The target is a cation transporter from a Candidatus Bathyarchaeota archaeon, possibly a single domain of it.

Target sequence: MEEKVASGTIRFGNGNQFREEWRRMEEARAAIAKLDGVLKVETNHVTHMFYVEYDPEKISFESIRREVKSYAK

Starting antibody Fv, numbered sequentially along the heavy (H:) and light (L:) chains: VH: QVQLQESGPGLVQPSQSLSITCTVSGFSPTDLTFHWVRQSPGKGLEWLGVIADEDFTNYNAAFISRLSISKDNSKSQVFFKMNSLQTNDTAIYFCVRGSFHDRHKGYWGQGTLVTVSA VL: DVLMTQTPLSLPVSLGDQASISCRSSQTLVFSYSYNYLEWYLQKPGQSPKLLIYKASRRSSGVPDRFSGSGSGTDFTLKISRVEAADLGVYYCFQMSHPPPTFGGGTKLEIK

Here is the predicted structure of the unmutated complex.
């Protein structure tokens, strides 16, 4: 059961003083939560981190990472 | 069984800088974050800032002009520095370990009292 | 900054009572597709705060099930079904939805 679930963390932004970063993080969370193979998404708005669990047979971690990072620009 | 212990100066004169060292012991994952919080009778609990992996920091905007957080992973120490202290900065200062998966983490140090007295 | 208003400021109880503590935020803590980023802490006399509840309703590891959190948006409640001596102290709510994260002013749970 556990062998079909992979996980990883992704840093969203570059750091301090980006109040609107929280809105963009929520947009990114919502977008990656819809991707086929993404099983769980948690965010920490204070540290700008995403935690994801995913099915590696359906989606790569790098694809998830790119999608998250696209919202940081 | 993570433990955090703050070591600070106790007494500071107005306009001086405050330096506090948080020493972390116990087993911990590489994806750890450390927050600084202070507690005073007049203002209650105030979140000051956080340091995470690769020296990512995020500071409360009210303190950003005078606050610096850093760490030394090889020594398991987190450092807090705040400049230009005034008497209303008198508080107990805590280091707090948080992690991204922190449903069982909110480990707080015992706190160190810093008194700013003219 | 988001203001977190706790009521009551002091809650006298007898052991075995139910207790209910309220926390209200000046802005909604809910974003689309997101959890409420609200935590509850207990600070016992002479101790540091300890996490009880995260994401408004989830108990931290080792927290007894007589503690329950509820609420969404701007109104949040911590309930204690049967107060024990170990539950006495000051309870704080804490929001992480809006920078900077902010604490409530505290509610002291004490014996009548």
């Amino acid at each position: 059961m556990e062998e079909k679930v992979a996980s990883g963390t992704i840093r969203f932004g570059n750091g301090n003083q980006f109040r609107e970063e929280w809105r963009r993080m929520e947009e990114a969370r919502a977008a990656i939560a819809k991707l086929d193979g993404v099983l769980k998404v948690e965010t920490n708005h204070v540290t700008h981190m995403f935690y994801v669990e995913y099915d590696p047979e359906k989606i790569s971690f790098e694809s998830i990472r790119r999608e998250v990072k696209s919202y940081a620009k | 069984q993570v433990q955090l212990q703050e070591s600070g100066p106790g007494l500071v004169q107005p306009s001086q800088s405050l330096s506090i060292t948080c020493t972390v012991s116990g087993f911990s994952p590489t994806d750890l974050t450390f927050h600084w919080v202070r507690q005073s009778p007049g203002k209650g609990l105030e979140w000051l800032g956080v340091i995470a992996d690769e020296d990512f920091t995020n500071y409360n905007a009210a303190f950003i002009s005078r606050l610096s957080i850093s760490k030394d992973n090889s020594k398991s120490q987190v450092f807090f520095k705040m400049n230009s202290l005034q008497t209303n900065d008198t508080a107990i200062y805590f280091c707090v370990r948080g992690s991204f998966h922190d449903r069982h983490k909110g480990y707080w140090g015992q706190g160190t009292l810093v008194t700013v007295s003219a | 900054d988001v203001l977190m208003t706790q009521t009551p400021l002091s809650l006298p109880v007898s052991l075995g009572d139910q207790a209910s503590i309220s926390c209200r935020s000046s802005q909604t803590l809910v974003f689309s597709y997101s959890y409420n980023y609200l935590e509850w802490y207990l600070q016992k006399p002479g101790q540091s705060p300890k996490l009880l509840i995260y994401k408004a309703s989830r108990r931290s590891s080792g927290v007894p099930d007589r503690f329950s959190g509820s609420g969404s948006g701007t109104d949040f409640t911590l309930k204690i079904s049967r107060v024990e001596a170990a539950d006495l102290g000051v309870y704080y709510c804490f929001q992480m939805s809006h920078p900077p994260p902010t604490f409530g002013g505290g509610t002291k749970l004490e014996i009548k």

All structures and binding outcomes here are computed predictions, with no affinity measurements behind them.

## Variant 1

The change H:F100N replaces a CDR-H3 ring that rests against the target's Asn44 and Met49 (target residues carry no prefix). It is predicted to be harmless, and the starting design remains the template, the best design so far. H:Asn100 still reaches Met49, suggesting that the ring is dispensable.

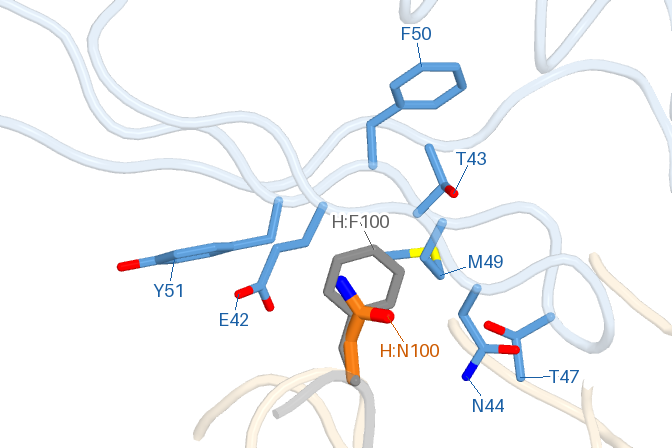
H:F100N near Asn44 and Met49, with the old side chain gray, the new one orange and target residues blue. These views use one predicted model apiece and draw its polar contacts as dashes; the text follows the consensus of the predictions, so the two can differ.

## Variant 2

In CDR-H2, H:D53Q alters a residue that grazes Arg11, and H:Y59K one with no lasting target contact. The calculation is indifferent, so the template stands. The H:Gln53 backbone hydrogen-bonds to Arg11 and H:Glu54 gains a salt bridge to it, without net benefit.

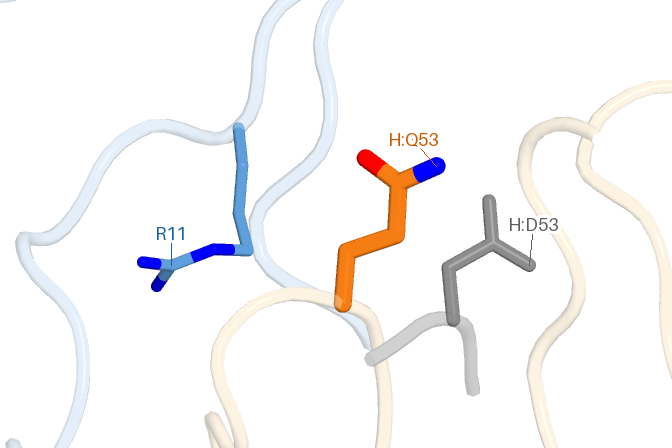
H:D53Q beside Arg11.

## Variant 3

L:P99L replaces a CDR-L3 proline lying against Trp22. The modelled interaction is about as strong as before, and proline stays. Leucine meets Val46 instead, perhaps trading one nonpolar contact for another.

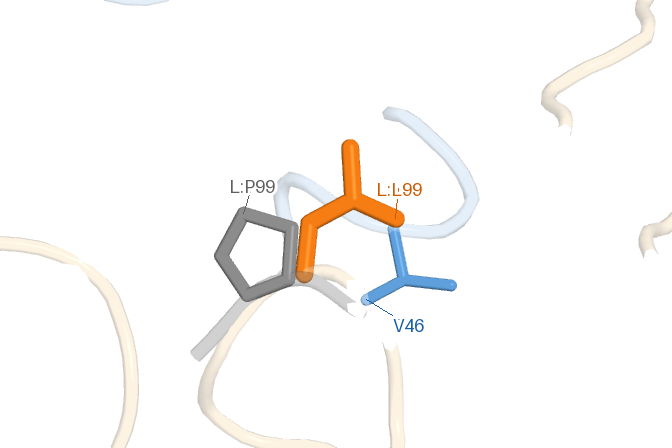
L:P99L beside Val46, with the old binder superposed on the new pose.

## Variant 4

H:F56E replaces a CDR-H2 ring touching Arg11, Asn14, Gly15, Thr47 and His48, while L:Y37W enlarges a CDR-L1 residue skimming Thr43 and His45. The pair is disfavored by the calculation and dropped. The binder can no longer be placed reliably. Exchanging a broad aromatic contact for a charge is a plausible cause, although the tryptophan may contribute.

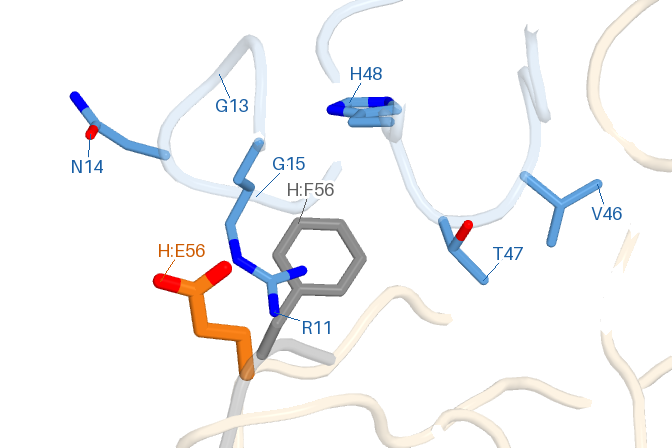
H:F56E near Arg11, Thr47 and His48, with the variant superposed on the earlier pose.

## Variant 5

L:Y33D and L:Y37K replace two CDR-L1 tyrosines, the first against Arg29, the second at the edge of Thr43 and His45. The modelled interaction gets stronger, and both changes enter the template. L:Asp33 forms a salt bridge with Arg29, and L:Lys37 donates a hydrogen bond to the Thr43 backbone. Either polar pairing could account for the gain.

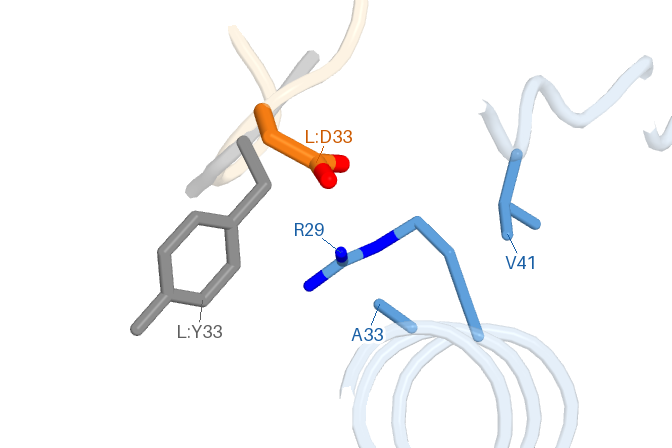
L:Y33D near Arg29, with the old binder superposed on the new pose.

## Variant 6

H:V50A shortens a CDR-H2 side chain in marginal contact with Val46 and Thr47. The predicted effect is negative, so valine is retained. Alanine only brushes Val46, which suggests that valine fills useful space.

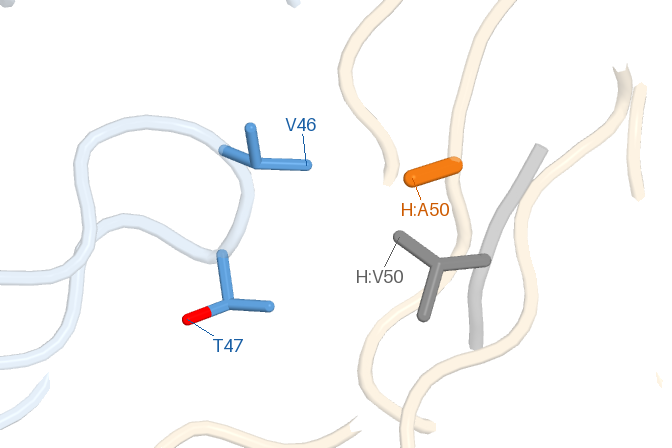
H:V50A beside Val46 and Thr47.

## Variant 7

H:F100I is combined with L:Y35N in CDR-L1. In this template H:Phe100 touches Glu42 to Asn44 and Met49 to Tyr51, and L:Tyr35 leans on Glu42. Neither gain nor loss is predicted, and the pair is set aside. Isoleucine preserves the Met49 contact and a backbone hydrogen bond to Asn44, while L:Asn35 has no stable partner. Contacts gained elsewhere with Gln17 may offset those lost.

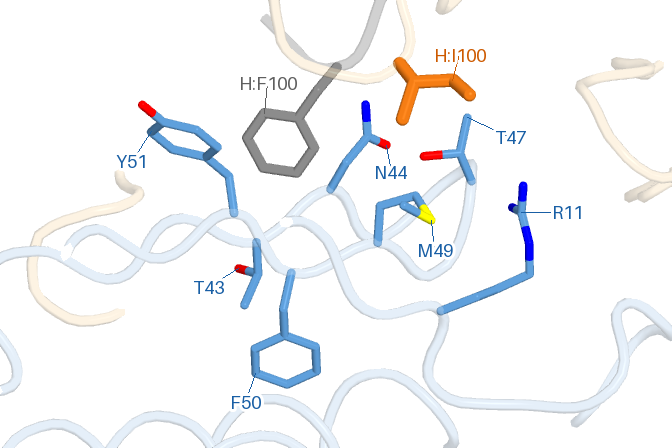
H:F100I near Asn44 and Met49.

## Variant 8

H:H101F replaces a CDR-H3 histidine that sits against Tyr51. The result is a predicted gain, carried into the template. Phenylalanine touches Thr9 as well as Tyr51, and its larger, nonpolar ring probably covers these strands better. The light chain also adjusts, with L:Lys37 gaining contacts to Thr43 and His45.

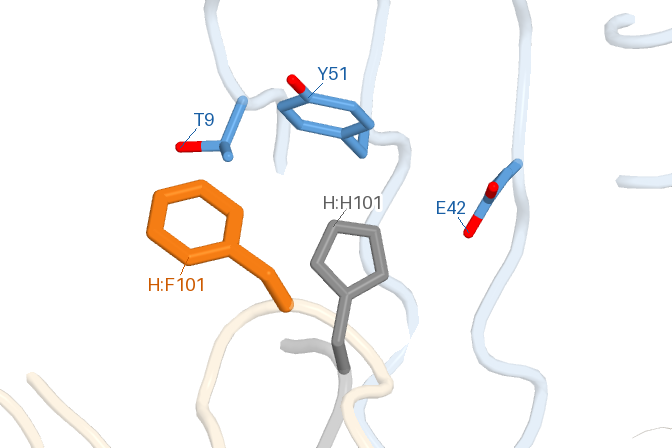
H:H101F among Thr9, Glu42 and Tyr51.

## Variant 9

H:T57A trims a CDR-H2 residue that only grazes Gly15 and Asn16. The modelled interaction gets much weaker, and threonine stays. Alanine grazes the same residues, so local contacts do not explain the loss. The H:Asp53 backbone loses its hydrogen bond to Arg11, hinting that threonine supports the loop's shape.

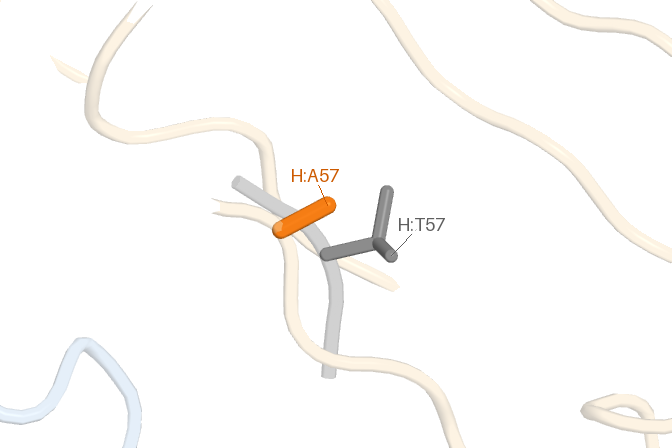
H:T57A, with no target residue close enough to draw.

## Variant 10

H:T33P alters a CDR-H1 residue lightly touching Thr47, and H:F100I replaces a ring that now contacts only Met49. Together they are predicted to be harmful and are discarded. Proline settles against Thr47, but isoleucine disengages, and hydrogen bonds to Arg11 and Thr43 disappear elsewhere. Proline may distort its loop, though isoleucine could also fit this template less well than the earlier one.

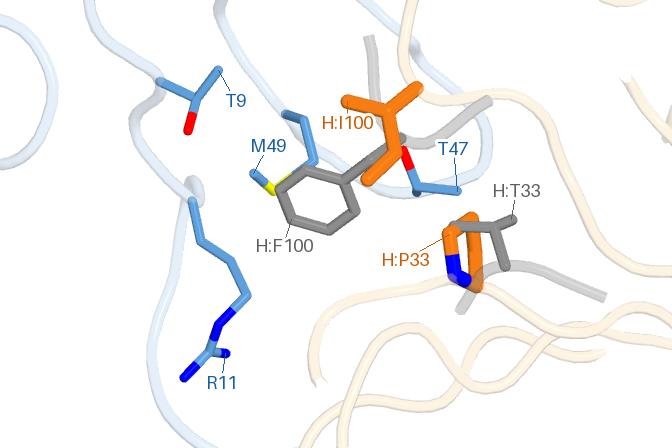
H:F100I and H:T33P near Thr47 and Met49.

## Variant 11

H:D102R reverses the charge of a CDR-H3 aspartate close to the likewise negative Glu42. A predicted loss follows, leaving the template unchanged. Arginine forms no salt bridge with Glu42 and merely skims Tyr51. Relief of repulsion apparently does not suffice, and the contacts leave the loss unexplained.

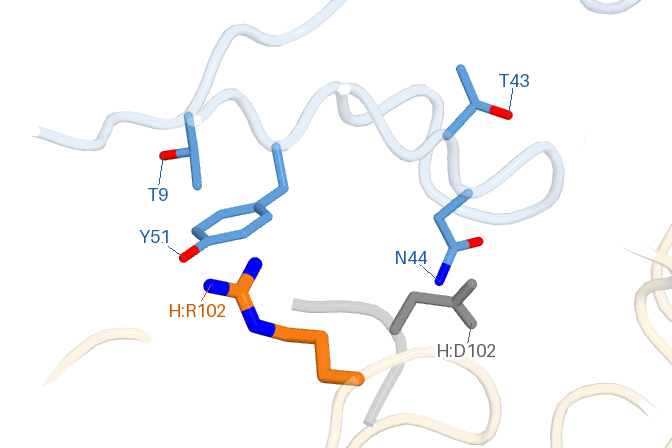
H:D102R near Tyr51.

## Variant 12

H:F101Y adds a hydroxyl to the ring against Thr9 and Tyr51, and L:Y35R replaces the tyrosine on Glu42. The calculation disfavors the pair, and neither is kept. Both new residues lack stable target contacts, and the H:Asp53 backbone bond to Arg11 is lost. The hydroxyl may be costly to bury, but its effect cannot be separated from the arginine's.

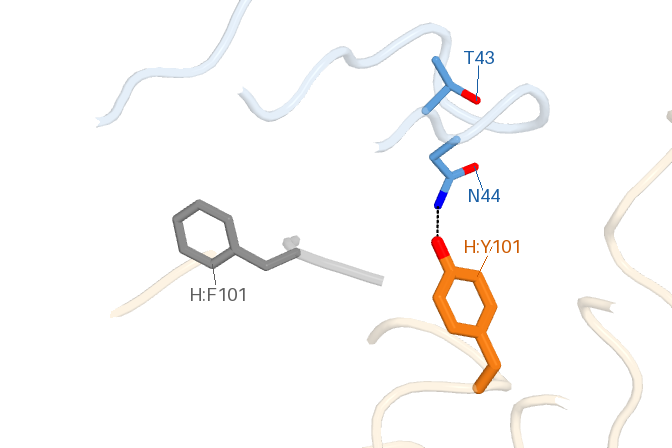
H:F101Y near Thr43 and Asn44, with the old binder superposed on the new pose.

## Variant 13

H:F100H and L:Y35E replace the rings resting on Met49 and Glu42, respectively. The predicted effect is positive, and this variant becomes the template. H:His100 keeps Met49, hydrogen-bonds to Thr47 and engages Asn44 through its backbone, while L:Glu35 has no lasting partner. A ring that can hydrogen-bond plausibly suits this partly polar site, although neither change is tested alone.

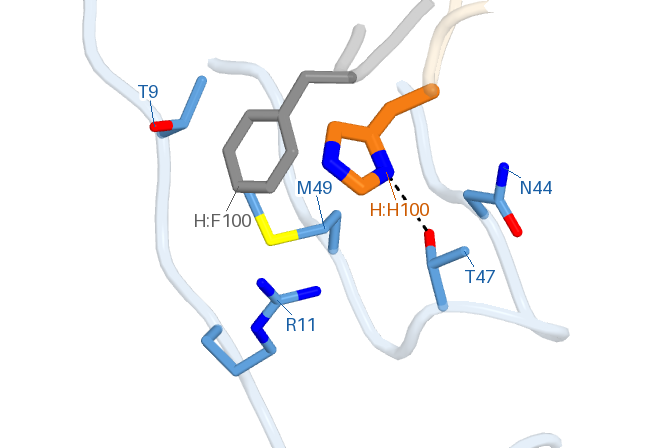
H:F100H among Asn44, Thr47 and Met49.

## Variant 14

H:V50Y enlarges a valine now seated against Val46 and Thr47, and H:Y59W a tyrosine with no regular target contact. The predicted loss is large, and both are dropped. H:Tyr50 hydrogen-bonds to the Thr47 backbone but leaves Val46, while H:Trp59 brushes Asn16 and Phe18. Other binder residues lose contacts with Arg11, His45 and Thr47, suggesting that the added bulk displaces them.

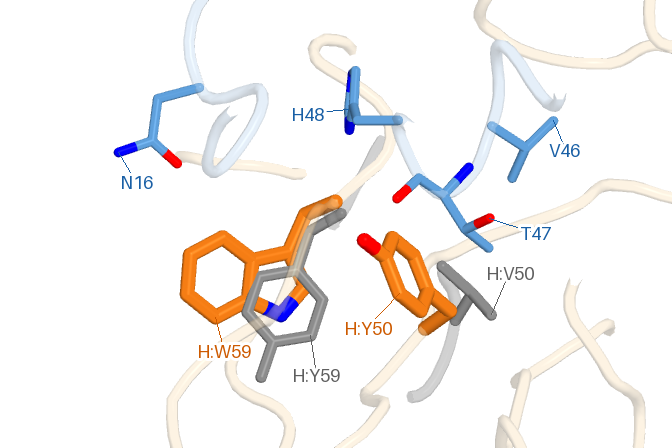
H:V50Y and H:Y59W near Asn16, Val46 and Thr47.

## Variant 15

L:S34G removes a CDR-L1 side chain at the fringe of Glu26 and Arg29, and L:P99V replaces the proline against Trp22 and His45. The predicted effect is neutral, so the template stands. Valine meets Glu21 and Val46, and new hydrogen bonds elsewhere to Asn16 and Arg29 may balance the contacts surrendered.

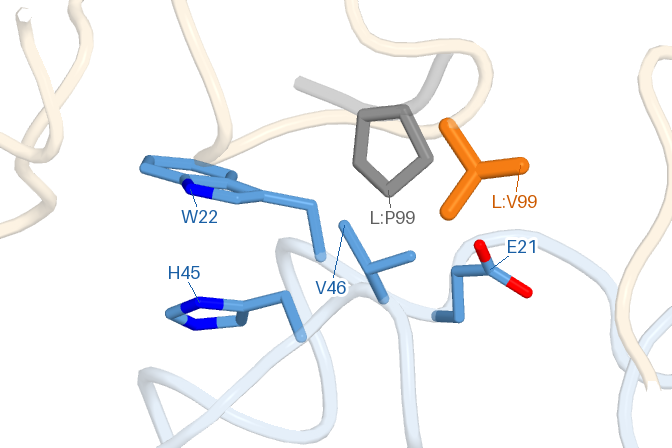
L:P99V among Glu21, Trp22, His45 and Val46.

## Variant 16

H:D102R recurs on a template in which the aspartate has no persistent target contact. Here it is predicted to be harmless, but is not adopted. Arginine also finds no partner, and the contrast with variant 11 suggests that its effect depends on the surrounding residues.

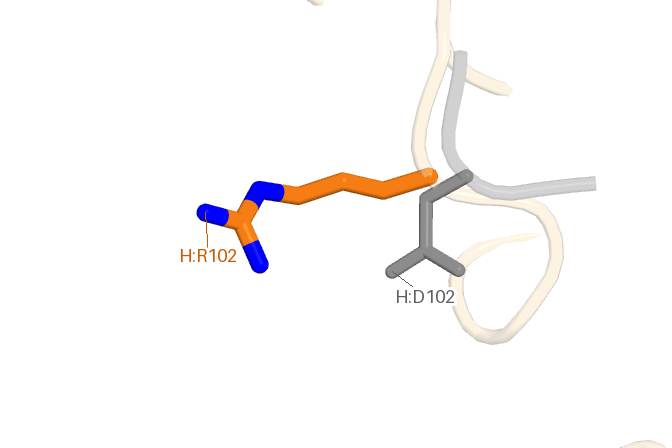
H:D102R, with no target residue near enough to show.

## The resulting design

The best design is variant 13, carrying H:F100H, H:H101F, L:Y33D, L:Y35E and L:Y37K. The calculation strongly favors it over the start, and its interface is predicted with moderate confidence.

Final sequence: VH: QVQLQESGPGLVQPSQSLSITCTVSGFSPTDLTFHWVRQSPGKGLEWLGVIADEDFTNYNAAFISRLSISKDNSKSQVFFKMNSLQTNDTAIYFCVRGSHFDRHKGYWGQGTLVTVSA VL: DVLMTQTPLSLPVSLGDQASISCRSSQTLVFSDSENKLEWYLQKPGQSPKLLIYKASRRSSGVPDRFSGSGSGTDFTLKISRVEAADLGVYYCFQMSHPPPTFGGGTKLEIK

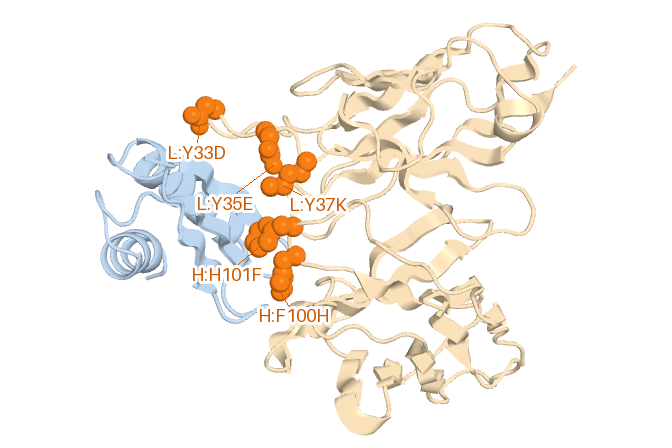
The final complex, with the target pale blue, the binder pale orange and side chains that differ from the start as orange spheres.

The predictions favor a binder that encloses the target's His45 to Thr47 loop in nonpolar side chains. H:Trp47, H:Val50, L:Met96 and L:Pro101 surround Val46, while the H:Phe56 ring spans Arg11, Gly15, Thr47 and His48. On the adjoining strands, phenylalanine at H:101, the only predicted gain traced to a single change, covers the surface around Met49 and Tyr51. Position H:100 accepts several side chains, with a hydrogen-bonding histidine in the best combination.

Around this core, the favored design pairs L:Asp33 with Arg29, H:Asp53 with Arg11 and L:Lys55 with Glu42. It also offers Thr43 a hydrogen-bond donor in L:Lys37 and covers Trp22 with L:Phe31, L:His98 and L:Pro99.

The predictions argue against trimming H:Val50 or H:Thr57 to alanine, and offer no support for arginine at H:102. Less certainly, since these come in pairs, they disfavor a bulky ring at H:50, an acid at H:56, proline at H:33 and tyrosine at H:101. Several disfavored variants lose the H:Asp53 backbone bond to Arg11, so preserving the position of CDR-H2 appears more valuable than adding an isolated contact.